# Designing a minibinder against a bacterial DUF1643 protein

The target was a bacterial protein containing a DUF1643 domain, a domain of unknown function. The sequence used here may represent just one domain of the full protein.

Target sequence: MDNKMKSEAILSVDRKYRYVLTRTWDETLPNIMFVGLNPSTADETTDDPTIRRCINFAKSWGYGGLYMVNLFAYRSTNPNNIRIVDNPIGDNNDSYISHYAKLSDKVVACWGNRGSYQKRSKEVTNLLEEIYCFGQNKSGEPKHPLYLKKEISLIKYK

Starting minibinder, 66 residues: MTLEEADARFRRAFSRLGPGPVLDPAYTDHDDGTTTLRMIATLPDGTIAARVETVPSPRARRRRRR

Folding the sequences together gives this model.
């Protein structure tokens, strides 16, 4: 963990849902929010490859911290599991998305094609004002942050 | 930042989550003279907020023999 990195997570008690992940490396700079599909393994102590990639993008763009929120708060390394669990969204997820968007200089959608499940991408897009993305897939859904070139720029999604 | 300062900052940040969080601090001392503070705030609605920071150890927590 970076010596200056502040790490936080907001989760359900059983840790099956992660509502917000926070990383802060420079409190004097603004924060950026990413909206993914669903959480994987990262928590207050552990990063996963997606979070590490997003930290590097945020640093390169001049941000001092990030929030990661998701269309579905249910934690799984296999995104197909959002179709199996009874409540993949999580009860308070929309409130966290709205609250942390207001704390952020910019909101970046990066949930991929599965974001259309249960019309979730549309529901969350309606909660948010200005949204950016790395690009759009043929489906119109925003690209996932992994495996993108380092120099990619954000474009307006909404 | 000292351990005492980090602990106080965590408690202030968690107080903004609403009334009545149950705070559960954990301290891990390392051989390099640092201590990791992990604090878990459990809220009445069944969510937790968890924060971690590593800071220099206070003199009282350092190993007496070196």
């Amino acid at each position: 963990m970076d010596n200056k990195m502040k790490s936080e997570a907001i989760l359900s008690v059983d840790r099956k849902y992660r509502y917000v992940l926070t990383r802060t490396w420079d409190e004097t700079l603004p924060n950026i929010m990413f909206v993914g599909l669903n959480p994987s393994t990262a928590d207050e102590t552990t990063d996963d490859p997606t979070i590490r990639r997003c930290i590097n993008f945020a640093k390169s763009w001049g941000y001092g911290g990030l929030y990661m929120v998701n269309l579905f708060a249910y934690r799984s390394t296999n995104p197909n599991n959002i179709r199996i669990v009874d409540n993949p969204i999580g009860d308070n997820n929309d409130s966290y998305i709205s609250h942390y968007a207001k704390l952020s200089d910019k909101v970046v959608a990066c949930w991929g094609n599965r974001g259309s499940y249960q019309k979730r991408s549309k529901e969350v897009t309606n909660l948010l004002e200005e949204i950016y993305c790395f690009g759009q897939n043929k489906s119109g859904e925003p690209k996932h942050p992994l495996y993108l070139k380092k120099e990619i720029s954000l474009i307006k999604y909404k | 930042m000292t351990l005492e300062e980090a602990d106080a900052r965590f408690r202030r940040a968690f107080s903004r989550l609403g009334p009545g969080p149950v705070l559960d601090p954990a301290y891990t001392d390392h051989d390099d003279g640092t201590t990791t503070l992990r604090m878990i705030a459990t809220l009445p609605d069944g969510t937790i907020a968890a924060r971690v920071e590593t800071v220099p150890s206070p003199r009282a927590r350092r190993r007496r023999r070196r």

The site centred on a target strand running from K6 to S12. Around it lay the target's strand residue Y19, helix residue Y96, and loop residues including V13, R15, E27, E44 and T45. Every structure and outcome described here was computed, and none was measured.

In the starting model, the binder's third strand ran antiparallel to that target strand. Binder G46, I48, A50 and V52 made backbone hydrogen bonds with target V13, L11, A9 and S7, respectively. Binder R9, R38 and R51 formed salt bridges with target E27, E44 and E8, in that order.

Each variant was built on the current lead, the best design up to that point, and compared with it. All substitutions were in the binder.

## 1. F14I, R38Y, A49S and A50L

Combining F14I, R38Y, A49S and A50L gave a variant that ranked far worse than the starting design, which remained the lead. The model could no longer place the binder on the target with confidence.

On the binder's second strand, R38 had paired with target E44, a salt bridge that neutral tyrosine cannot make. On the third, A50 had rested against the same glutamate while hydrogen-bonding to target A9, and leucine may have been too large there. Binder F14, in the first helix, and A49 had only grazed the target. The loss could not be assigned to any one substitution.

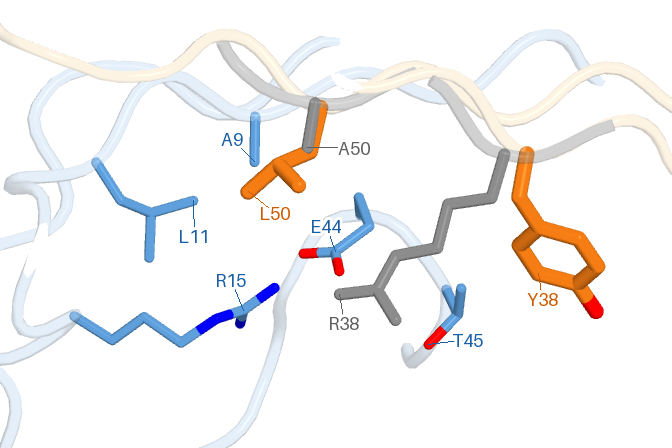
A50L and R38Y are shown near target A9, R15 and E44, with old side chains in gray, new ones in orange and target residues in blue. Throughout, dashed lines are the polar contacts of just the one model drawn; the discussion ignores those that don't recur across predictions.

## 2. T47I

The substitution T47I was predicted to be advantageous, and this variant became the current lead.

At this position on the binder's third strand, threonine had made only glancing contact with a patch that included target L11, V13, Y19 and Y96. Isoleucine packed against Y19. Both side chains branch at the beta carbon and suit a strand, but isoleucine is larger and has no hydroxyl. The gain probably came from bringing more nonpolar surface against the aromatic ring.

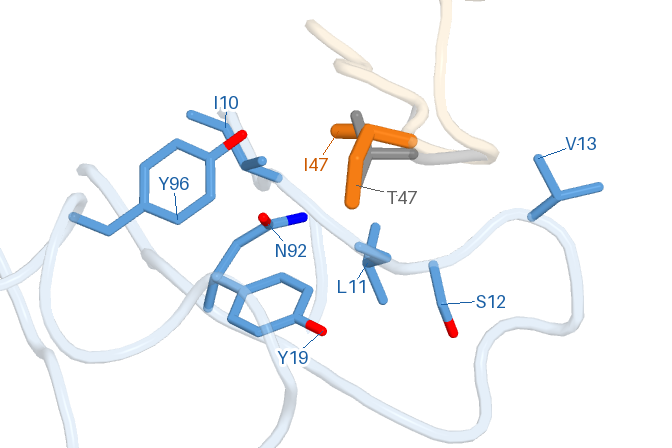
T47I is shown with target L11, V13, Y19 and Y96.

## 3. E53N

With E53N, the variant ranked about level with the current lead and was not carried forward.

Binder E53, further along the third strand, had packed against target K6. The shorter, uncharged asparagine lost that contact and merely brushed target M5. Meanwhile binder R51 came close to the similarly charged K6, and binder R9 no longer did. These shifts had little net effect, suggesting that an acidic side chain was not required here.

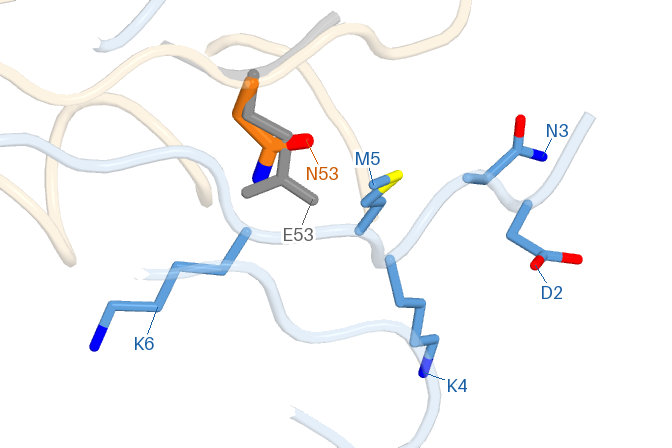
E53N is shown beside target residues D2 to K6.

## 4. G46M, I48W, A49Y and A50N

Together, G46M, I48W, A49Y and A50N were predicted to be severely damaging, and the current lead was kept. No reliable binding arrangement emerged.

All of these positions lay on the binder's pairing strand. G46, I48 and A50 had supplied backbone hydrogen bonds, and the I48 side chain had nestled against target L11, V13 and R15. Side chains do not make those backbone bonds, but they can determine whether two strands approach closely enough to form them. Every replacement was larger, so crowding was a plausible cause.

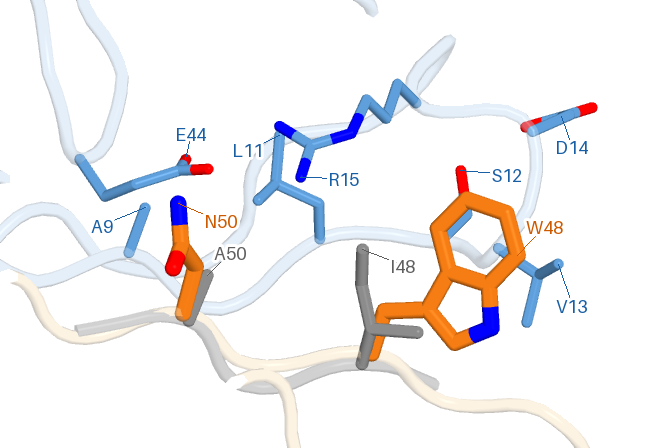
I48W and A50N are shown near target A9, L11, V13, R15 and E44, with the variant laid onto the earlier design's pose.

## 5. G46R, I48Y, A49F and R51K

The variant carrying G46R, I48Y, A49F and R51K underperformed by a wide margin in silico and was dropped. Its position on the target was too uncertain to define new contacts.

Binder G46 had sat opposite target V13, and I48 had reached target R15. A new arginine in that neighbourhood and aromatic rings along the strand may have introduced repulsion or crowding. Lysine preserved the charge that binder R51 had offered target E8, though not arginine's reach or hydrogen-bonding geometry. The individual effects could not be separated.

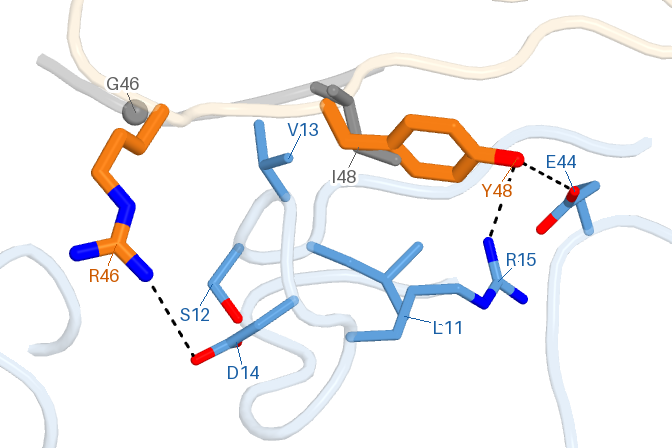
I48Y and G46R are shown with target L11, V13, D14 and R15.

## 6. R9K

R9K was predicted to be tolerated, with no real gain, so the current lead stayed in place.

From the binder's first helix, R9 had formed a salt bridge with target E27 while lying near the positive target K6. Lysine made no persistent contact with the target, and binder R51 came near K6. The salt bridge apparently contributed little overall, perhaps because nearby repulsion offset it.

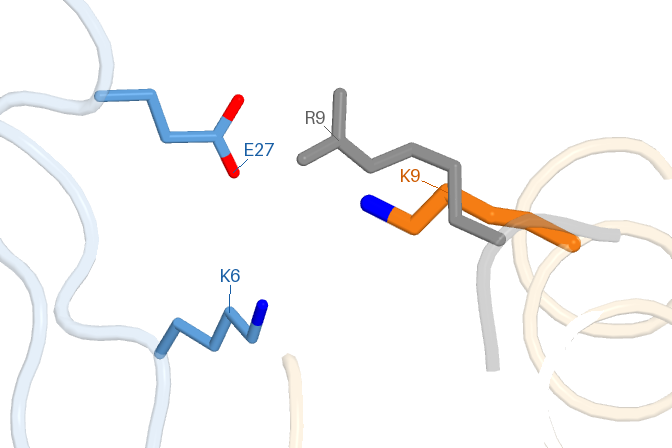
R9K is shown with target K6 and E27.

## 7. R51L

On its own, R51L was expected to hurt greatly, and it was not retained.

Binder R51, on the third strand, had both packed against target E8 and formed a salt bridge with it. Leucine kept the packing but offered no charge or hydrogen-bond donor to the carboxylate. The comparison suggested that the charge pairing was the valuable part of this contact, and that nonpolar contact alone could not replace it.

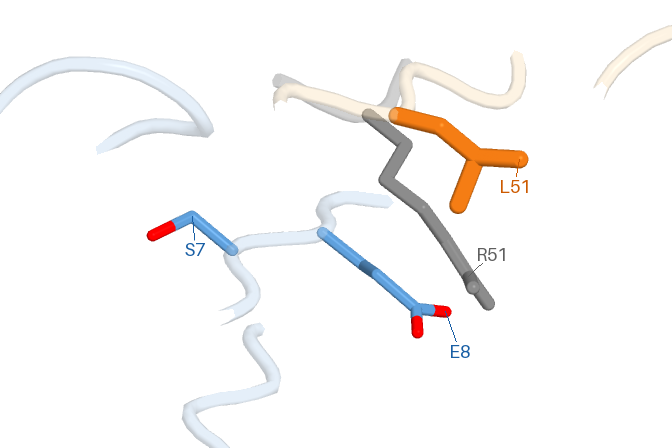
R51L is shown with target S7 and E8.

## 8. I40Y, G46L, I47V and A50L

A variant with I40Y, G46L, I47V and A50L was far inferior by the score, leaving the current lead unchanged. The prediction did not settle on a trustworthy complex.

Binder I40, on the second strand, had only skimmed target R15. Valine shortened the side chain that had packed against target Y19, while leucines replaced the small binder residues paired with target V13 and A9. Enlarging binder positions 46 and 50 had accompanied poor outcomes before, but always alongside other substitutions, so a need for small residues remained an inference.

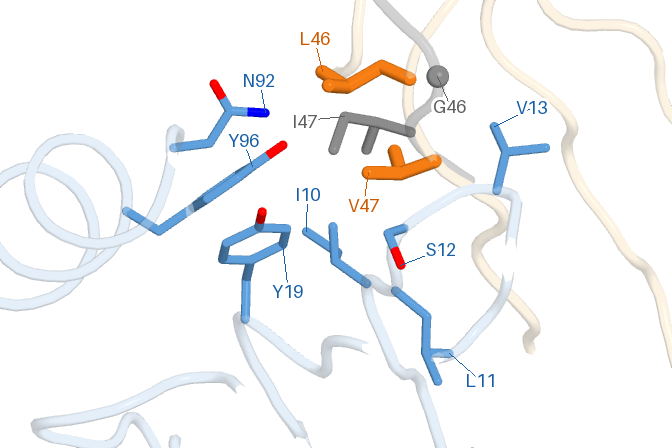
I47V and G46L are shown with target L11, V13, Y19 and Y96.

## 9. V52F

V52F ranked far worse than the current lead and was set aside.

Binder V52, on the third strand, had hydrogen-bonded through its backbone to target S7 and packed against target E44. Phenylalanine preserved both interactions and added packing against target S7 and T45, while binder R51 came close to target K6. These contacts did not readily explain the large drop. The ring may have fitted awkwardly among polar residues, and its wider contact brought no predicted benefit.

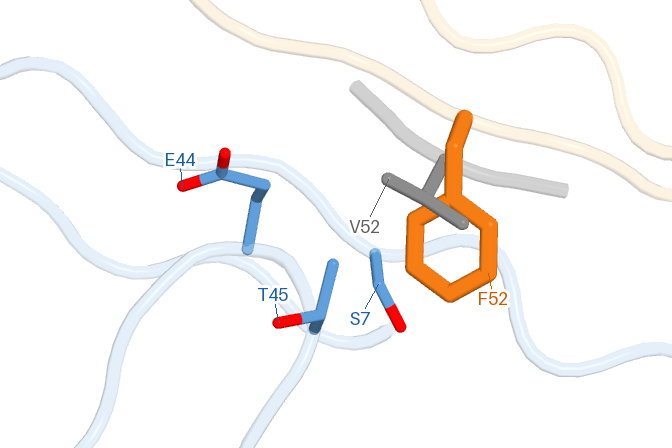
V52F is shown with target S7, E44 and T45.

## 10. R9A

The R9A variant performed much like the current lead in silico and did not replace it.

Alanine removed the binder helix's salt bridge to target E27 and its close approach to target K6, leaving no lasting contact. With lysine and alanine both tolerated, neither charge nor length seemed important at binder position 9. A salt bridge that is visible in a model can still be dispensable.

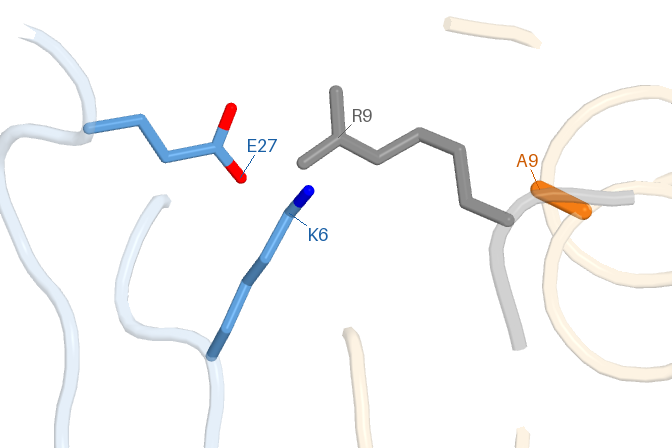
R9A is shown with target K6 and E27.

## 11. E53Q

E53Q outperformed the current lead in silico and was carried forward together with T47I.

Glutamine packed against target K6, as glutamate had, and binder R51 now also packed against that lysine despite their like charges. Removing a negative charge beside a lysine might seem unfavorable, but the length of the side chain may have mattered here. The shorter asparagine had removed the same charge, lost the K6 packing and brought no gain. A neutral amide that still reached K6 appeared to suit this position best.

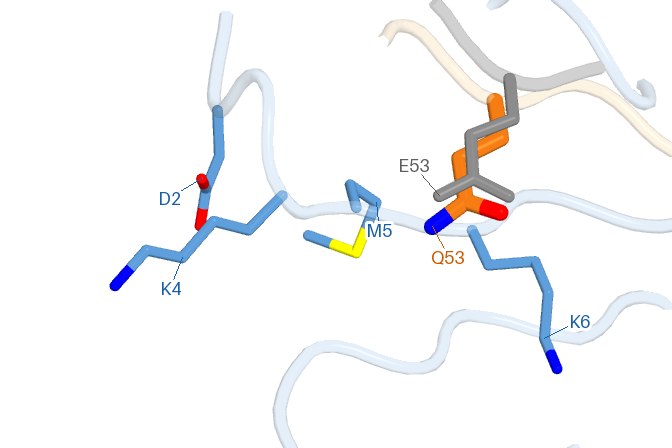
E53Q is shown with target D2, K4, M5 and K6.

## 12. D45N

Introducing D45N left the ranking essentially unchanged, and the substitution was not kept.

Binder position 45 lay in the loop just before the pairing strand. Neither aspartate nor asparagine made sustained contact with the target, which was consistent with its charge having little influence on the interface.

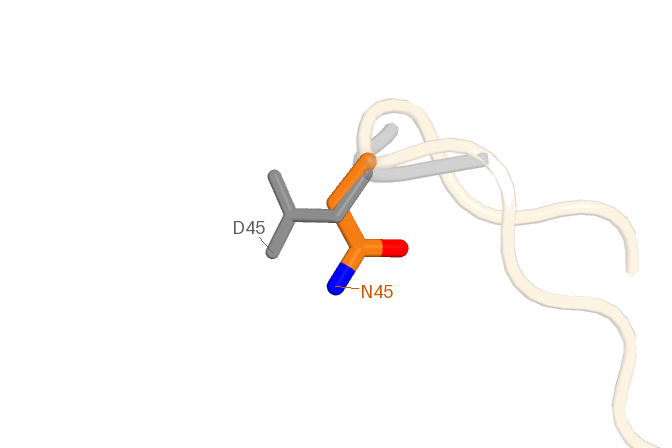
D45N is shown with no target residue close enough to be drawn.

## 13. I47K, A49P, R51E and Q53K

The combination of I47K, A49P, R51E and Q53K was predicted to be highly damaging, so the current lead stood.

The binder adopted a different pose. Its K47 hydrogen-bonded to target S95 and packed against S95, Y96 and H99, in place of the isoleucine's contact with Y19. Binder positions 49, 51 and 53 made no consistent target contact. Proline lacks a backbone NH and tends to disrupt strands, while E51 and K53 would have faced like charges at target E8 and K6 in the earlier pose. Any of these could have contributed to the displacement.

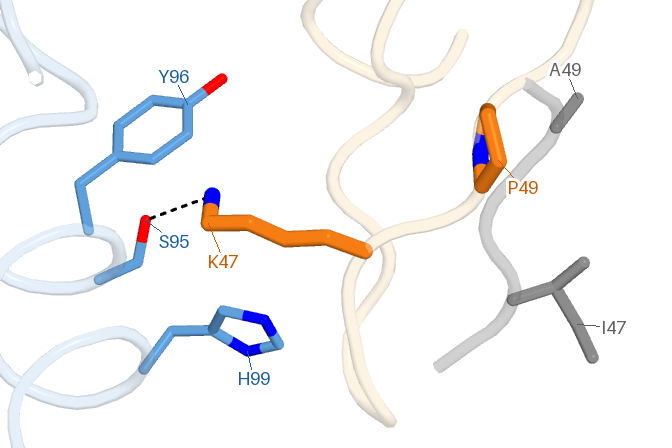
I47K and A49P are shown near target S95, Y96 and H99, with the old binder laid onto the new pose.

## 14. L17R, L43Y, R61A and R62E

With L17R, L43Y, R61A and R62E, the variant was superior by the score and became the current lead, carrying all four forward.

In the binder's first helix, L17 had made no regular contact with the target, whereas the longer, polar arginine hydrogen-bonded to target Y96. Binder R38 also gained packing against target T45. Binder position 43, on the second strand, and positions 61 and 62, in the second helix, stayed out of steady contact before and after.

The new hydrogen bond was a plausible contributor, but L17R was never tested alone. The other substitutions could have acted through the fold or by reducing the binder's positive charge.

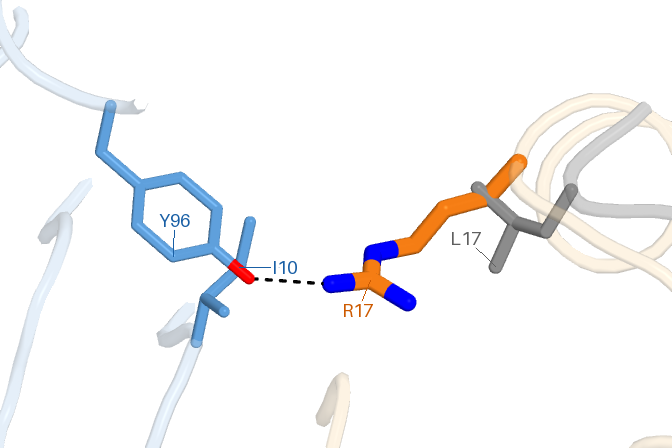
L17R is shown with target I10 and Y96.

## 15. F14E

F14E was expected to hurt substantially and was not adopted.

Binder F14, in the first helix, had made only marginal contact with target E8, and glutamate made none that persisted. So small a contact change did not account for the result. Phenylalanine may have helped pack the binder's helix against its own sheet, or the new negative charge may have been unfavorable near E8.

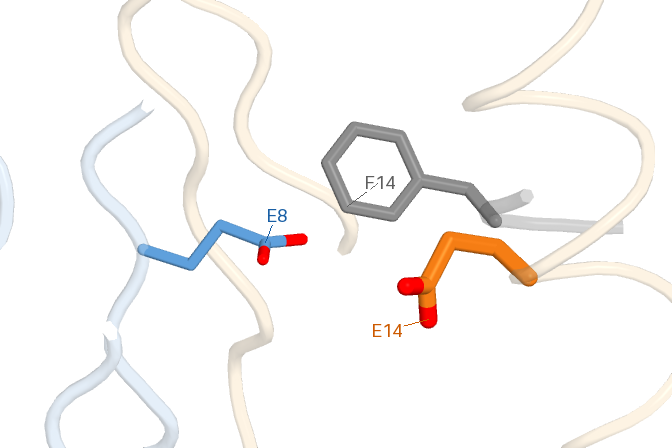
F14E is shown with target E8.

## 16. R38I, A50V, V55Q and P56L

The variant combining R38I, A50V, V55Q and P56L ranked far worse, and the current lead was retained.

Isoleucine at binder position 38 lost the salt bridge to target E44 and only grazed T45. Binder V50 kept alanine's backbone bond to target A9 and its packing against E44. At the end of the third strand, Q55 brushed target N3 as valine had, and L56 made slight new contact with target M1. Elsewhere, binder V52 gained packing against target T45, while binder R51 and Q53 lost theirs against K6. The missing salt bridge and K6 packing were plausible causes, but no substitution was isolated.

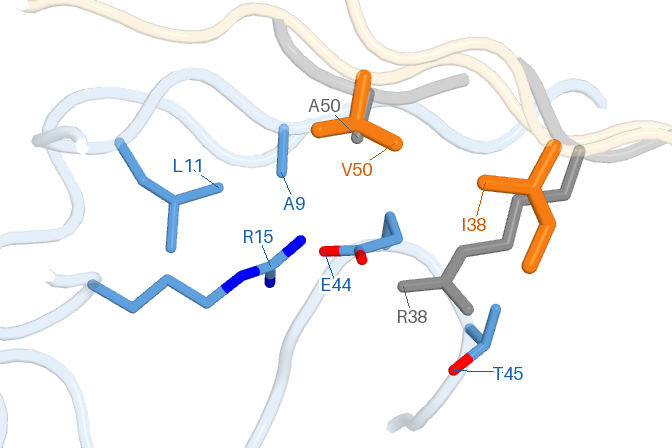
A50V and R38I are shown with target A9, R15, E44 and T45.

## The final design and what the target favors

The best design was variant 14, which carried L17R, L43Y, T47I, E53Q, R61A and R62E. It ranked far better than the start, and its interface was predicted with confidence.

Final sequence: MTLEEADARFRRAFSRRGPGPVLDPAYTDHDDGTTTLRMIATYPDGIIAARVQTVPSPRAAERRRR

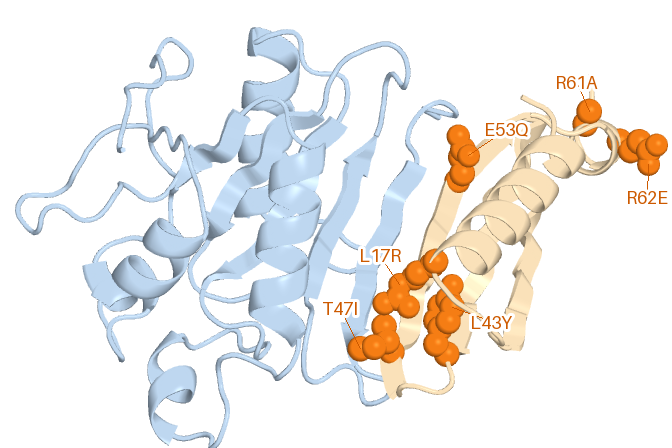
The final complex is shown with the target in pale blue, the binder in pale orange and the side chains that differ from the start as orange spheres.

The predictions favored a binder strand paired with target S7 to V13 through the backbones of G46, I48, A50 and V52. Along that strand, single substitutions supported isoleucine at 47 against target Y19, arginine at 51 against target E8, glutamine at 53 against target K6, and compact valine over phenylalanine at 52. They also supported keeping binder F14 over an acidic replacement.

Evidence from combined substitutions was less certain. It favored small residues at binder positions 46, 49 and 50, isoleucine at 48, arginine at 38 for target E44, and possibly arginine at 17 for target Y96. Binder positions 9 and 45 tolerated the changes tried. Overall, the predictions argued against adding bulky side chains or proline to the pairing strand, and against removing the positive charge that faced target E8.